# Antibody substitutions against a DUF47 domain-containing protein

The target was a DUF47 domain-containing protein: MAKNHQTENPLFKALIRQSEADIATAFASLVVYFDNPSSDGAIIKSMQCQLDKIATAEKRVDTLNRHFNNTQI

The starting antibody Fv, with heavy (HC) and light (LC) chains each numbered sequentially, was: VH: QVQLVQSGAEVKKPGASVKVSCKASGYTSIFTAFNWVRQAPRQGLEWMGMIYLNYVDERYAQKFKDRVTMTRDTSTSTVYMELSSLRSEDTAVYYCARPGPLGFLYGLDYWGQGTLVTVSS VL: DIVMTQTPLSLSVTPGQPASISCRSSESLLLIPGVSLLYWYLHKPGQPPQLLIYLDKRRESGVPDRFSGSGSGTDFTLKISRVEAEDVGVYYCMQGQSDPYTFGGGTKVEIK

All structures and effects on binding described here were computed, not measured.

## HC CDR2 and LC CDR1

The first step, HC D57W, ranked about level with the starting design, which remained the baseline. HC Asp57 had formed a salt bridge with target Arg17, whereas tryptophan lay against target Ile16 and Arg17. Several neighboring contacts also changed, and the new packing may have compensated for the lost charge pair.

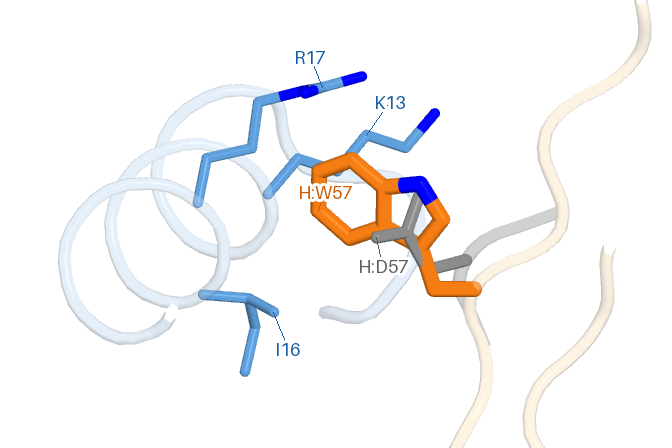
HC D57W is shown near target Lys13, Ile16 and Arg17, with the old side chain gray, the new one orange and target residues blue. These views use one predicted model apiece and draw its polar contacts as dashes; the text follows the consensus of the predictions, so the two can differ.

LC L31V had a neutral predicted effect. Leucine had only grazed target Ala24, Thr25 and Ala28, and the shorter valine still brushed the latter two, so little contact was at stake.

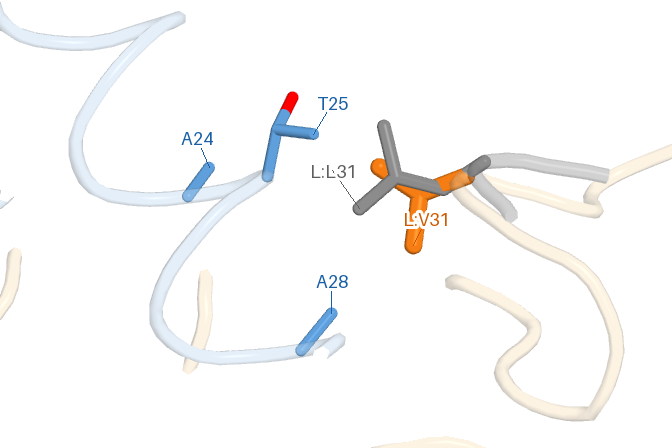
LC L31V is shown beside target Ala24, Thr25 and Ala28.

With HC Y52G, the ranking hardly moved. Removing the ring ended a marginal contact with target Glu20, while nearby HC residues gained contacts with target Glu58, Val61 and Asn65. The tyrosine appeared dispensable.

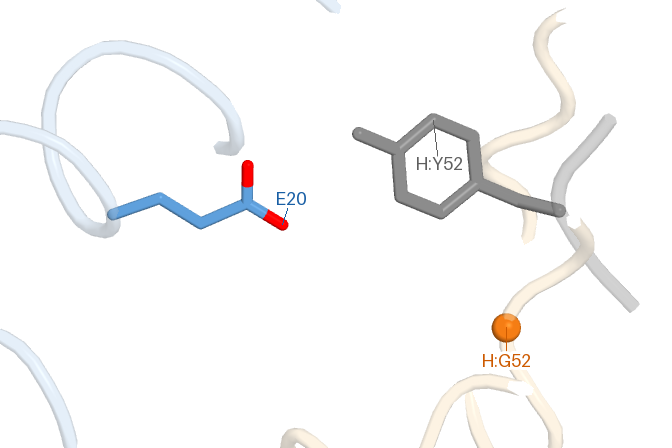
HC Y52G is shown with target Glu20.

HC R59D also ranked alongside the baseline. Arginine had placed a positive charge near target Arg17, and aspartate made no lasting contact. Relieving a likely repulsion thus brought no evident benefit, even with HC Asp57 now touching target Lys13.

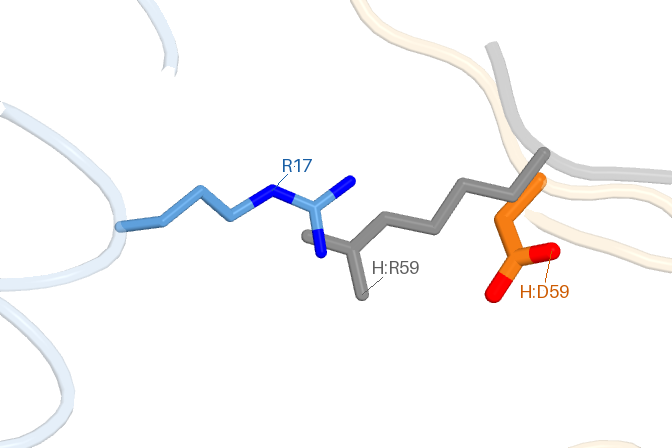
HC R59D is shown with target Arg17.

The predicted effect of HC Y55R was strongly positive, and this design became the baseline. Tyrosine had rested against target Thr7 and Ile16; arginine instead formed a salt bridge with target Glu20. HC Ile30 and Val56 gained contacts with target Asp62 and Asn69, respectively. Pairing a long, positive side chain with the carboxylate probably outweighed the apparent costs: HC Phe31 left target Glu20 and Ile23, and HC Asp57 now sat near the like charge of Glu20.

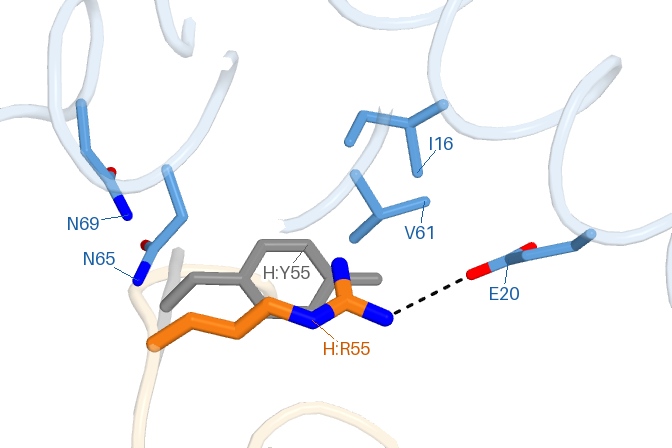
HC Y55R is shown among target Ile16, Glu20, Val61, Asn65 and Asn69.

## HC CDR3 and the neighboring CDR2

HC P101Y made no appreciable difference against the new baseline. Neither proline nor tyrosine held a contact with the target, a reminder that a residue can belong to a binding loop without joining the interface.

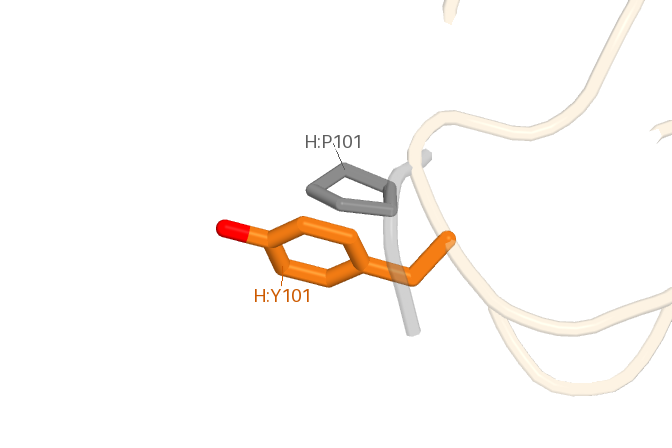
The site of HC P101Y is shown, with no target residue close enough to draw.

HC F104Y ranked better and joined HC Y55R in the baseline. Phenylalanine had been only skimming target Glu20 and Ala24. Tyrosine settled against target Ile23 and Phe27 and hydrogen-bonded to target Glu58, while HC Leu105 gained contact with target Ala28. The added hydroxyl plausibly anchored the ring where it could cover nonpolar surface.

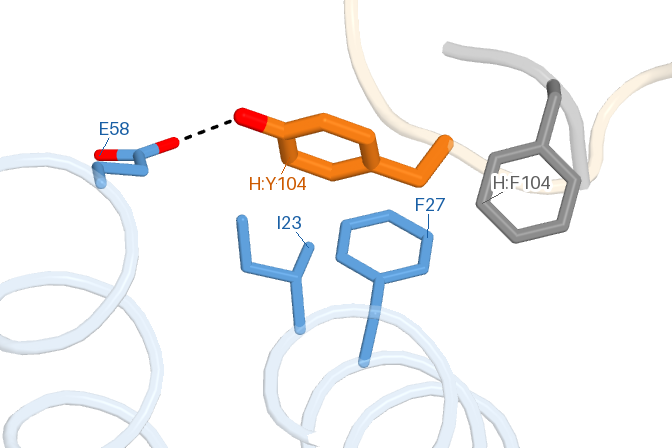
HC F104Y is shown with target Ile23, Phe27 and Glu58.

HC R55G ranked far worse, so arginine stayed. In the baseline it had both paired with target Glu20 and lain along target Val61 and Asn65, whereas glycine merely grazed target Thr7. Among other rearrangements, HC Tyr104 lost contact with target Phe27. Together with the earlier comparison to tyrosine, this suggested that the position needed charge as well as reach.

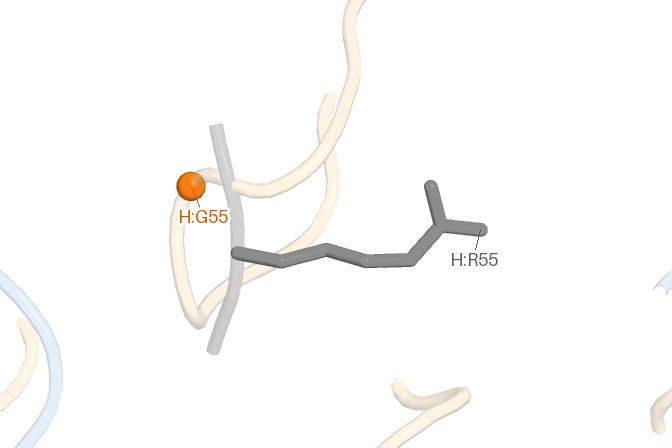
The site of HC R55G is shown, with no target residue within drawing range.

For HC Y52H, the predicted effect was negligible. Histidine gave up tyrosine's faint contact with target Glu20, and the backbone hydrogen bond from HC Asn54 to target Asn65 disappeared. As with glycine, replacing this tyrosine mattered little.

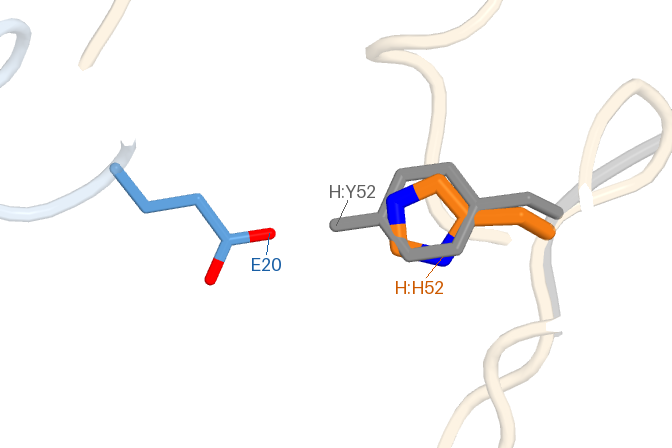
HC Y52H is shown with target Glu20.

HC D57I had a strongly negative predicted effect. Isoleucine lost the salt bridge to target Arg17 and found no stable contact in return. HC Ile30, Asn54 and Val56 also lost their respective contacts with target Val61, Asn65 and Thr7. Tryptophan may have been tolerated because it supplied replacement packing, although it was tried on an earlier baseline, which limited the comparison.

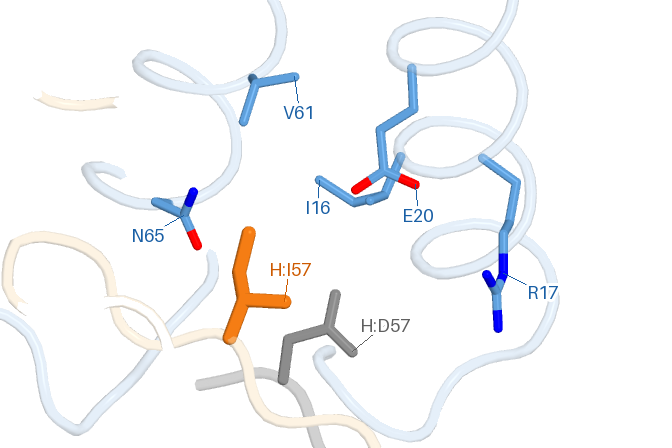
HC D57I is shown with target Ile16, Arg17, Glu20, Val61 and Asn65.

The next step, HC Y106D, ranked worse. Tyrosine had leaned on target Phe27, while aspartate held no contact. HC Leu102 picked up contact with Phe27, and the HC Asn54 backbone bond was lost. A short, charged group was probably a poor substitute for a ring beside this aromatic surface.

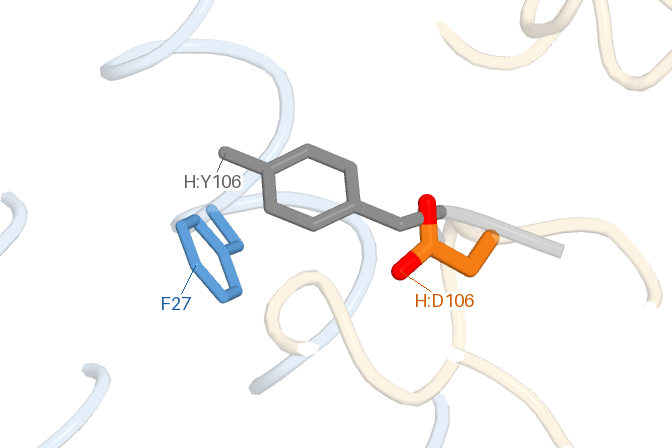
HC Y106D is shown with target Phe27.

HC N54E left the ranking essentially unchanged. The backbone hydrogen bond to target Asn65 gave way to glancing contacts with target Asn65 and Ile73. That bond therefore seemed an unlikely explanation for the penalties in other steps that lost it.

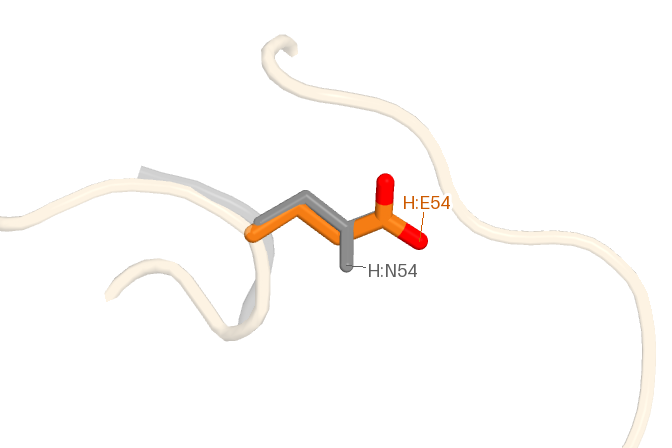
The site of HC N54E is shown, with no target residue near enough to include.

With HC Y104I, the design ranked far worse. Isoleucine kept neither the packing against target Ile23 and Phe27 nor the hydrogen bond to target Glu58. HC Arg55 also lost touch with target Val61, and HC Leu105 with target Ala28. Hydrophobicity alone appeared insufficient: of the three residues tried here, only tyrosine combined a ring with a polar tip.

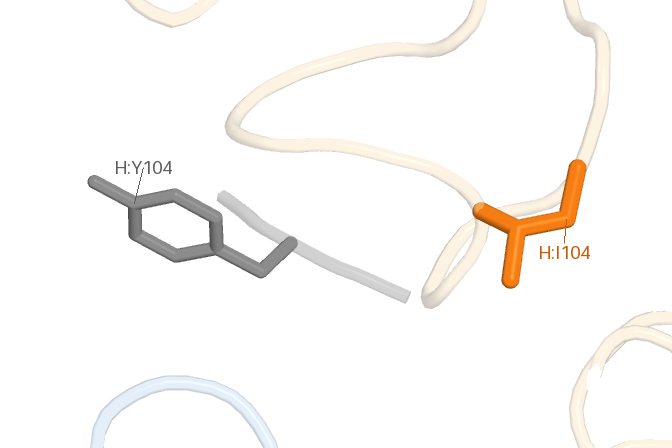
The site of HC Y104I is shown, with no target residue close enough to draw.

## The CDR1 loops and HC CDR2

The predicted effect of HC F31I was strongly negative. Phenylalanine had covered target Glu58 and Val61, but isoleucine only just reached target Ile23 and Glu58. HC Ile30 exchanged target Asp62 for Asn65, and HC Val56 lost target Thr7. The broad, flat ring probably filled a space that a shorter, branched side chain could not.

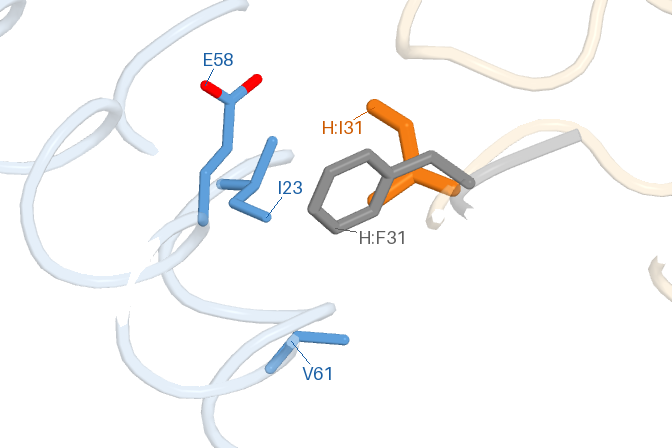
HC F31I is shown with target Ile23, Glu58 and Val61.

LC L31Y ranked worse than the baseline. Leucine had by now been sitting against target Ala24 and Ala28. Tyrosine kept those contacts and added packing and hydrogen bonds with target Thr25, including its backbone. However, the binder shifted on the target: HC Ile30 and Phe31 left target Asp62 and Glu58 and met target Ile16 and Glu20. Since the smaller valine had been tolerated earlier, the extra bulk may have bought local contacts at the expense of the overall fit.

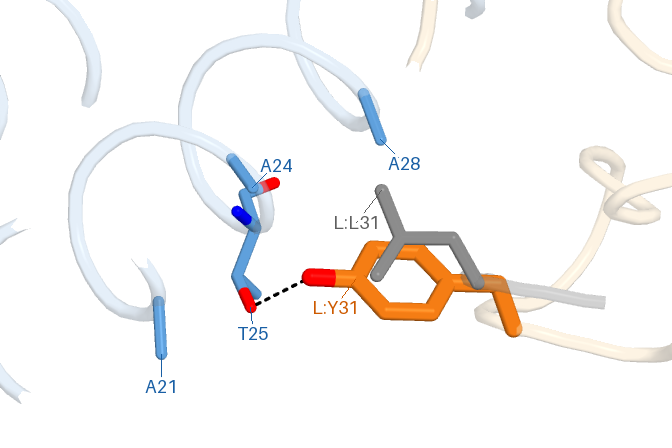
LC L31Y is shown beside target Ala21, Ala24, Thr25 and Ala28.

HC V56Y ranked about the same and was not kept. Valine had touched target Thr7, Asn69, Asn70 and Ile73. Tyrosine touched target His5, Thr7 and Thr71 and made a backbone hydrogen bond to target Asn69, while HC Asn54 lost its backbone bond and HC Arg55 left target Val61. The target's terminal loops seemed able to accommodate either side chain.

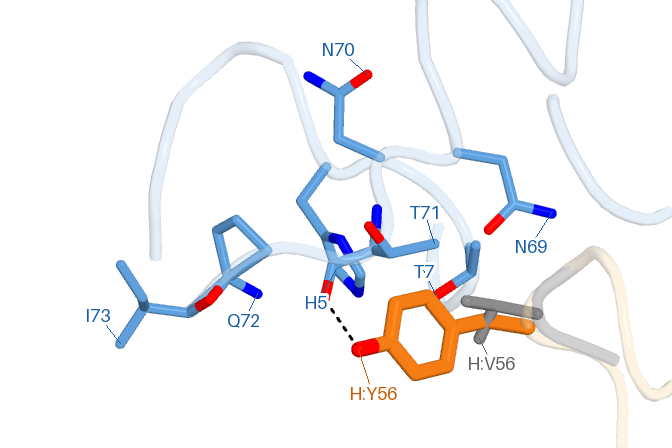
HC V56Y is shown with target His5, Thr7 and the stretch from Asn69 to Ile73.

## The interface as a whole

The best design carried HC Y55R+F104Y and ranked far better than the start, with a confidently predicted interface: VH: QVQLVQSGAEVKKPGASVKVSCKASGYTSIFTAFNWVRQAPRQGLEWMGMIYLNRVDERYAQKFKDRVTMTRDTSTSTVYMELSSLRSEDTAVYYCARPGPLGYLYGLDYWGQGTLVTVSS VL: DIVMTQTPLSLSVTPGQPASISCRSSESLLLIPGVSLLYWYLHKPGQPPQLLIYLDKRRESGVPDRFSGSGSGTDFTLKISRVEAEDVGVYYCMQGQSDPYTFGGGTKVEIK

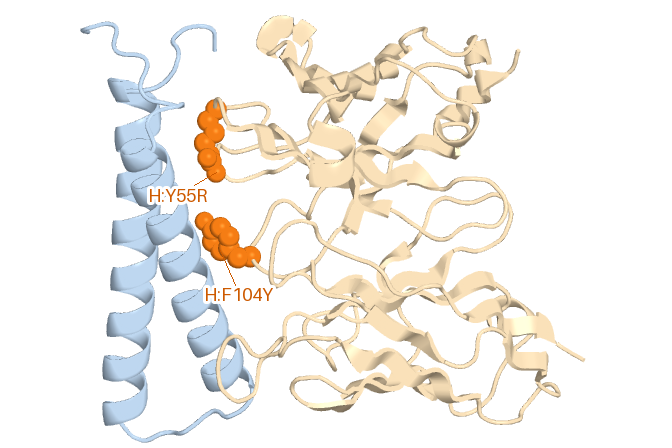
The whole complex is shown with the target pale blue, the binder pale orange and the HC Y55R+F104Y side chains as orange spheres.

The predictions favored complementary charges on the target's helical surface, with HC Arg55 facing target Glu20 and HC Asp57 facing target Arg17. They also favored aromatic side chains at three sites: HC Tyr104 across target Ile23 and Phe27 with a hydrogen bond to Glu58, HC Tyr106 against target Phe27, and HC Phe31 over target Glu58 and Val61. A modest aliphatic residue suited LC position 31, opposite target Ala24 and Ala28.

HC positions 52, 54, 56, 59 and 101 tolerated the substitutions tried without predicted gain. The changes to avoid, according to the predictions, were removing HC Arg55, giving up the HC Asp57 salt bridge without replacement packing, exchanging those three rings for branched or acidic side chains, and adding bulk at LC position 31.